User: The target is a BRCT domain-containing protein from Gammaproteobacteria: MDIRYIIYVNAKGEVKSYELEDISENDIYIQAVHDGKLKTFRQDRVLFEGEDVVSLENEIQHLLKSGHIEVQKPKVKALLEVCFTGFSKKEKDELVQLAESMQCLVRKSVTTDLDVLCYGDNAGPSKMRDARNKSVLVINKVEFISMLNTGEIPNE

The starting minibinder is: MTPEEMRRKLRELSQEILKAAEEVGREVLNYVLDRIEVIEELWDPDNPVKYLIVYNRFKRLLREVRQ

Expert: All structures and binding effects here are computed rather than measured, and may be mistaken.

User: What verdict would you give the binder change I53V?

Expert: Neutral; predicted binding is flat. In helix 3, the smaller valine still rests against the target's A78, L79 and L80, so isoleucine's extra carbon seems dispensable. The starting design remains the baseline.

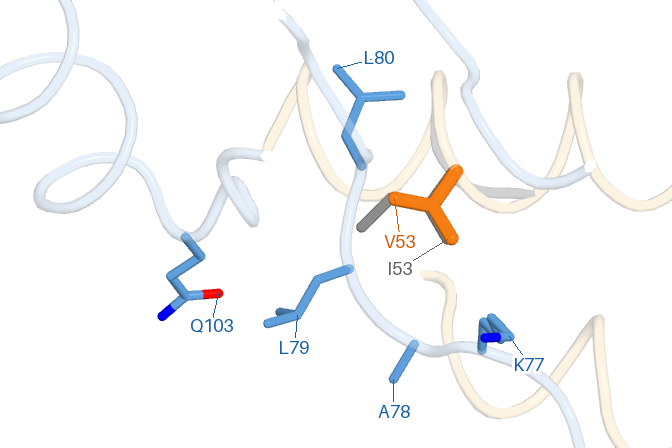
I53V beside target A78, L79 and L80, with the old side chain gray, the new one orange and target residues blue. In every panel, a dashed line is a polar contact in that particular model; only those that persist from model to model count as bonds in the text.

User: Do E22Q, E40R and Y55R together tighten or loosen the modelled complex?

Expert: They loosen it and are dropped. In helix 2, E40 hydrogen-bonds to the side chain and backbone of target T40; arginine bonds to the backbone of target L38 instead. Position 22 stays peripheral, and R55 forms a salt bridge with target E156. Losing the T40 bonds is a plausible cause, though no change is isolated.

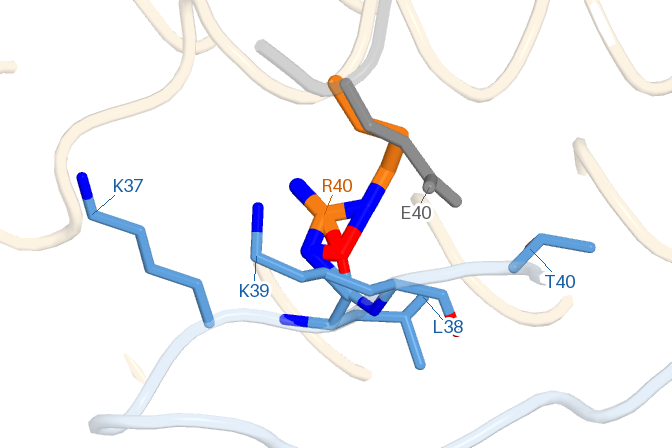
E40R near target L38, K39 and T40.

User: Is the variant with E37K, E40Q and N47R an improvement?

Expert: No, it's a large predicted step backward. No reliable pose emerges, so the new contacts are unknown. In the baseline, N47 only grazes the target, while E37 and E40 engage its R45 and K39 respectively. Making this face more positive may disfavour it beside those basic residues.

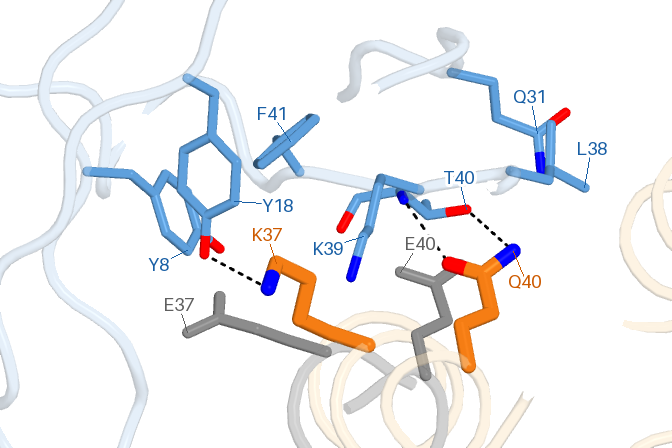
E37K and E40Q with target Y8, K39 and T40.

User: Would I53L strengthen the binder's grip?

Expert: No, predicted binding stays roughly where it is. Leucine keeps contact with target L79 and L80 but leaves A78, suggesting some tolerance for aliphatic shape. The baseline keeps I53.

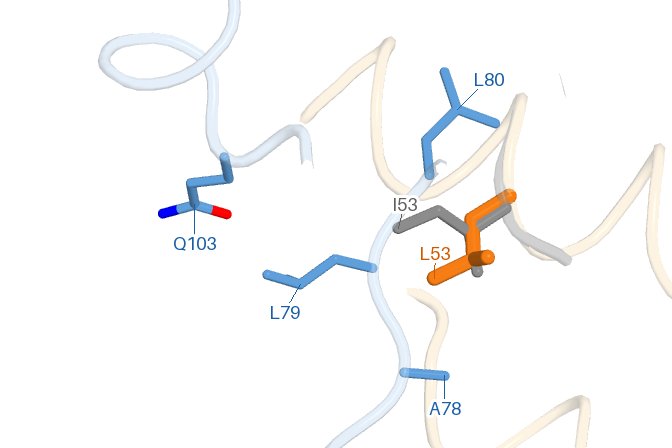
I53L beside target A78, L79 and L80.

User: What do L18S, L33Y and V49N do to affinity?

Expert: They reduce predicted affinity and are discarded. S18 loses leucine's contact with target Y29, and Y33 exchanges target R42 for I28 and T40. N49 replaces packing against target M102, Q103 and L148 with hydrogen bonds to the backbone of L148 and N149. The pose shifts, and lost hydrophobic packing may contribute to the decline.

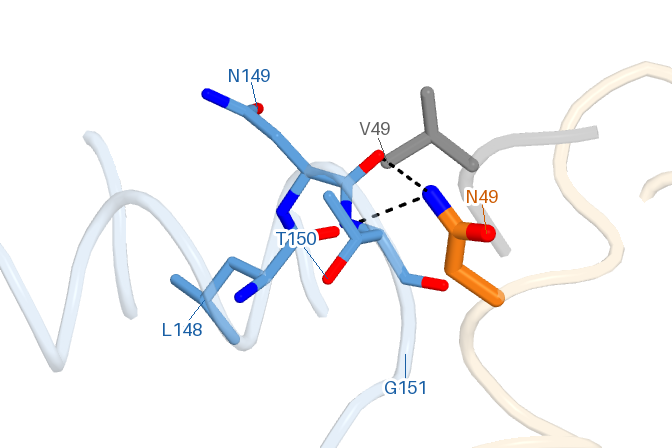
V49N near target L148 to G151, with the old binder laid onto the new pose.

User: Is the effect of N30Y on affinity positive, negative or null?

Expert: Positive in the prediction, making this the new baseline. Asparagine in helix 2 touches only target R42, whereas tyrosine reaches both R42 and I28. The broad ring probably helps by covering more nonpolar surface.

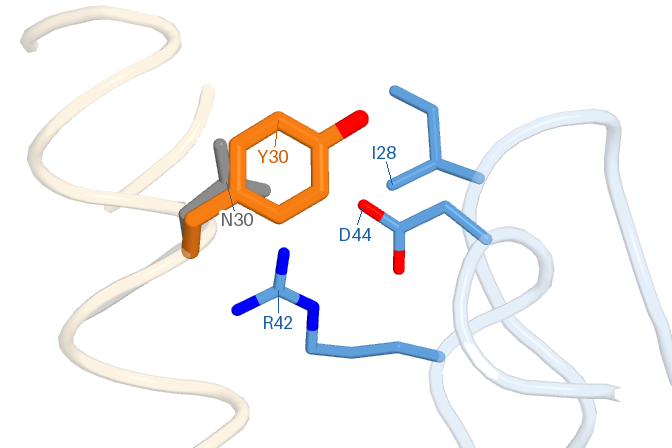
N30Y beside target I28, R42 and D44.

User: What is the verdict on I53V in this background?

Expert: Neutral; computed binding is flat again, so the baseline stands. Valine touches target A78, L79 and L80, just as isoleucine does.

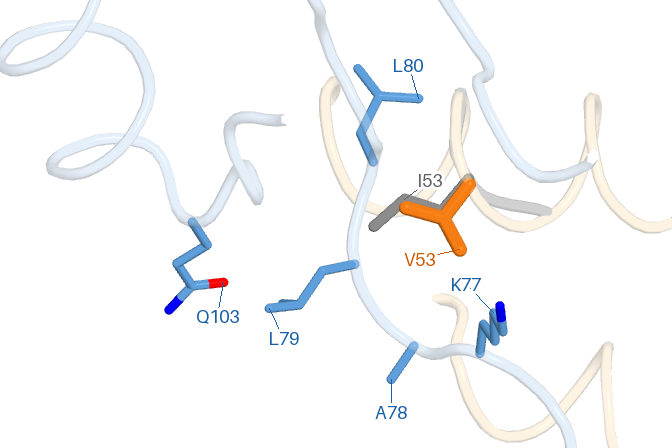
I53V with target K77 to L80 and Q103.

User: Do M1N, R11L and L42Y tighten or loosen the complex?

Expert: Neither; modelled binding is about the same, and none is kept. N1 loses the backbone hydrogen bond to target T150. In helix 1, L11 gives up the salt bridge to target D22 but still lies against Q31 and L38. Y42 touches target V76 and A78, as leucine does. The lost polar contacts appear dispensable, or are offset by a new hydrogen bond from binder N56 to target D115.

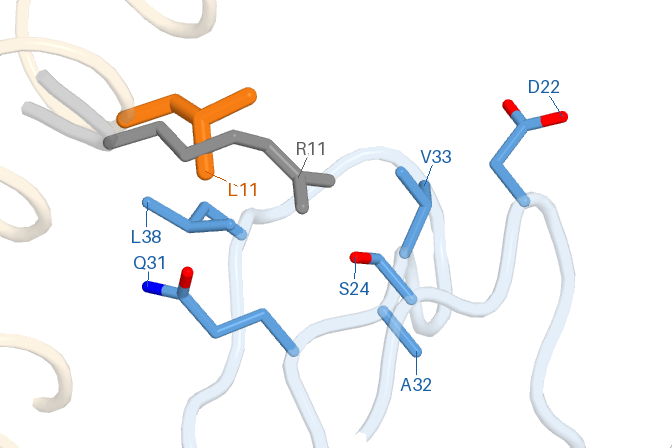
R11L near target D22, Q31 and L38.

User: Do L29I, W43F and K50R improve on the baseline?

Expert: No, the variant is predicted to be on par and is set aside. I29 retains contact with target I28, and F43, in the loop after helix 2, keeps target K37 but loses L38. R50 adds a hydrogen bond to target Q103, without a net gain for the set.

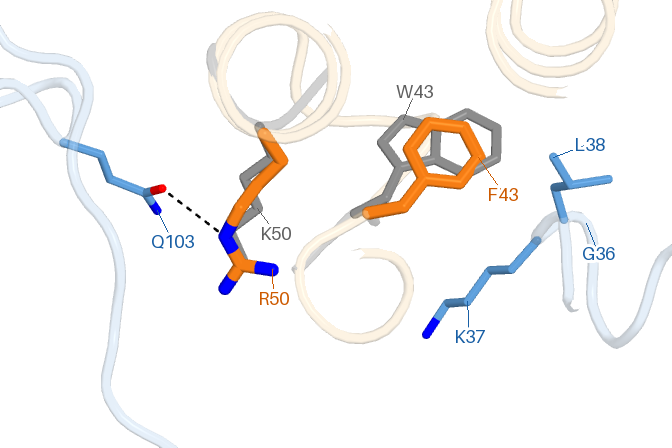
W43F and K50R near target K37, L38 and Q103.

User: Would L18Y, W43E and Y51L strengthen the grip?

Expert: No, expected binding hardly moves, so the baseline holds. Y18 keeps target Y29 and adds a hydrogen bond to T40, while E43 bonds to the backbone of target L38, a residue tryptophan only leans on. However, L51 loses target G151, and binder M1 loses its bond to target T150. Gains and losses may cancel.

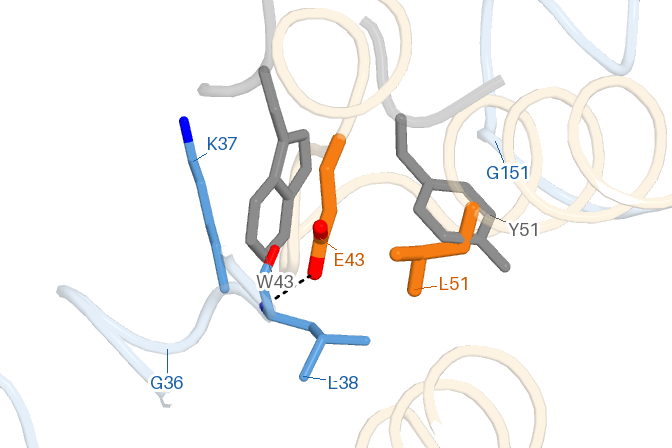
W43E and Y51L with target K37, L38 and G151.

User: What do R11Y, E37W and I53V do to affinity?

Expert: They raise predicted affinity, and all three join the baseline. W37 gives up glutamate's salt bridge to target R45 but spreads across the target's Y8, N10, K39 and F41. Y11 keeps target Q31 and L38 while losing D22, and V53 now touches only target L80. Since I53V alone is neutral, the aromatics are likelier contributors, perhaps through W37's broader packing, but this trial cannot separate them.

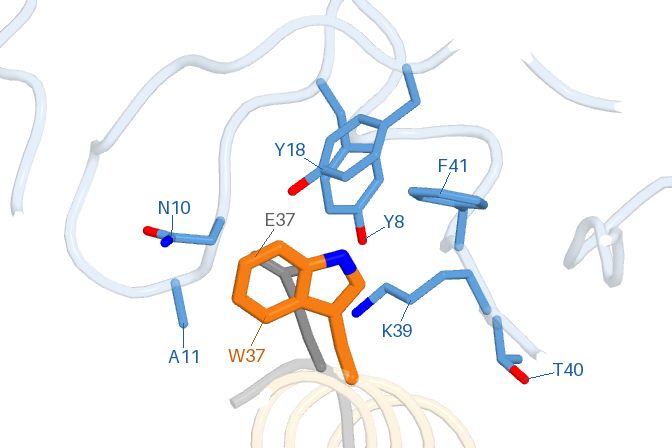
E37W among target Y8, N10, K39 and F41.

User: Is the effect of L33Q, D34L and E40K positive, negative or null?

Expert: Strongly negative for predicted affinity, and the pose shifts. Q33 loses contact with target Y29 and R42, L34 cannot form aspartate's salt bridges to target R42 and R45, and K40 leaves target K39 and T40. Removing two acids that face basic residues probably hurts, as may the lost leucine packing. None is kept.

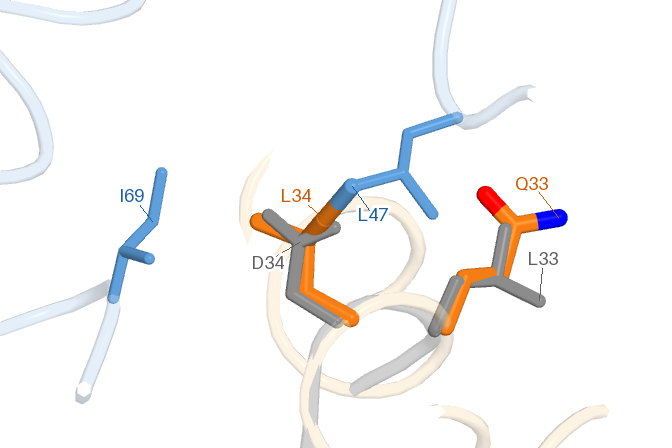
D34L and L33Q with target L47 and I69, the old binder laid onto the new pose.

User: What verdict does R60L get?

Expert: Unfavourable; predicted binding goes down, so R60 stays. This helix 3 arginine forms a salt bridge with target D115 and a hydrogen bond to the backbone of L114. Leucine can make neither and finds no lasting contact, which likely explains the loss.

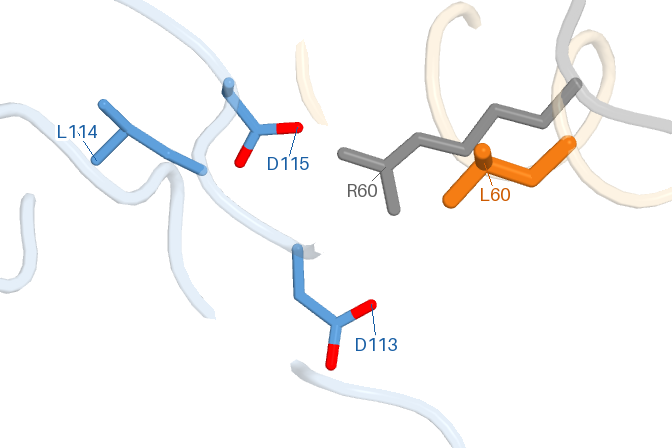
R60L near target D113, L114 and D115.

User: In the model, do M1W, Y51I and R57E tighten or loosen the complex?

Expert: They loosen it greatly and are dropped. W1 trades the backbone bond with target T150 for packing against I153 and E156, and I51 loses a faint contact with target G151. Position 57 goes from brushing target D115 to touching K77. These contacts don't clearly explain so large a loss.

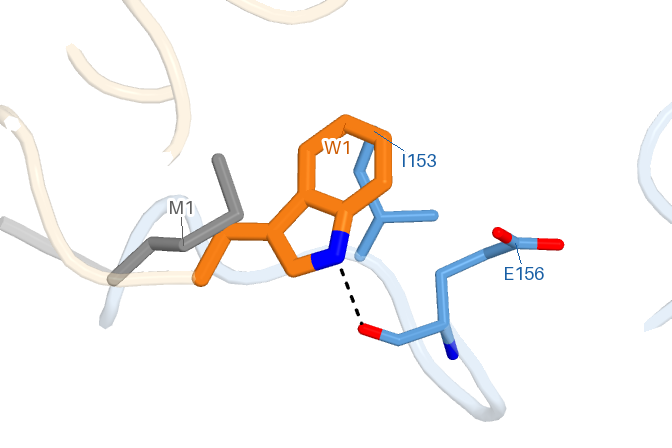
M1W near target I153 and E156, with the old binder laid onto the new pose.

User: Is E40L alone an improvement over the baseline?

Expert: No, it's a large step backward in predicted binding, so E40 stays. Glutamate pairs with target K39 and hydrogen-bonds to T40; leucine makes no stable contact, and the binder adopts a different pose. This suggests that E40's polar contacts anchor helix 2.

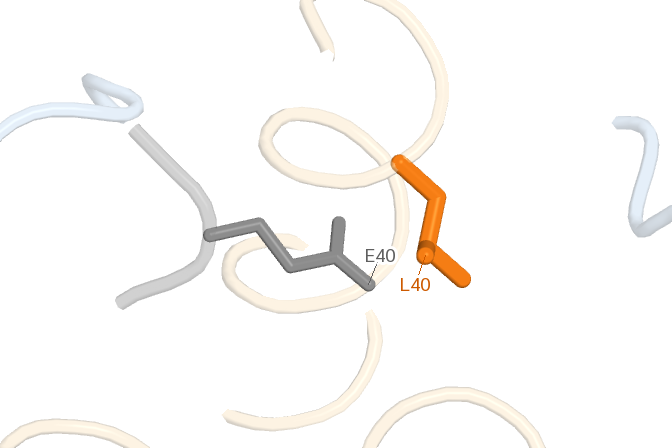
E40L, with the old binder laid onto the new pose.

User: Would L29F, L42D and W43F strengthen the grip?

Expert: Yes, they greatly strengthen predicted binding and are carried forward. F29 reaches target Y29 as well as I28. D42 keeps leucine's contact with target A78 and adds a hydrogen bond to its backbone. F43 still lies against target K37, though a backbone hydrogen bond there disappears. W43F also occurs in an earlier neutral trial, which hints at F29 or D42 as the source, but neither is isolated.

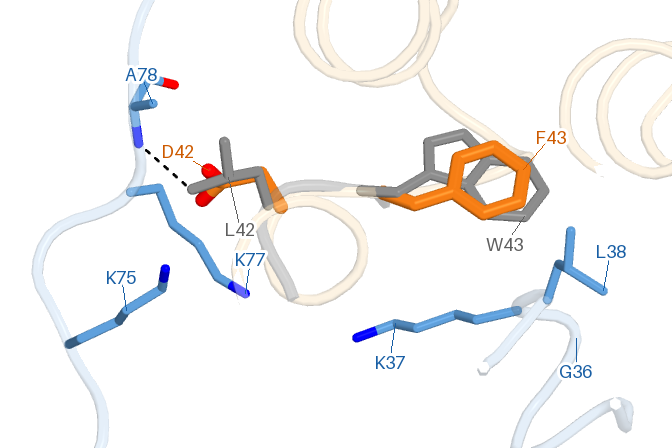
W43F and L42D near target K37, K75, K77 and A78.

User: Which design is best overall?

Expert: The one carrying R11Y, L29F, N30Y, E37W, L42D, W43F and I53V, which is predicted to bind far better than the start and has a confidently modelled interface: MTPEEMRRKLYELSQEILKAAEEVGREVFYYVLDRIWVIEEDFDPDNPVKYLVVYNRFKRLLREVRQ

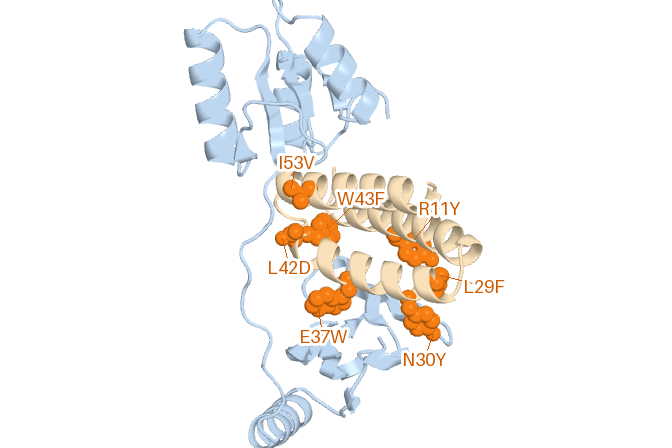
The final complex, with the target pale blue, the binder pale orange and side chains that differ from the start as orange spheres.

User: What does this target want from a binder?

Expert: The predictions favour a helix 2 that combines acids with large nonpolar side chains. E40 bonds to target T40, and D34 pairs with target R42 and R45. F29, Y30 and L33 cover the target's I28, Y29 and R42, while W37 lies against target Y8 and F41, and D42 bonds to the backbone of target A78.

In helix 3, they favour aliphatic residues at 49, 52 and 53 around target L80 and L148, with isoleucine, valine and leucine comparable at 53, and arginine at 60 facing target D115. Single changes support Y30, E40 and R60; the other preferences rest on grouped changes or contacts alone.

The predictions disfavour leucine at 40 or 60 and, less certainly, positive charge at 37 or 40, polar replacements for L18, L33 and V49, and the combination of M1W, Y51I and R57E.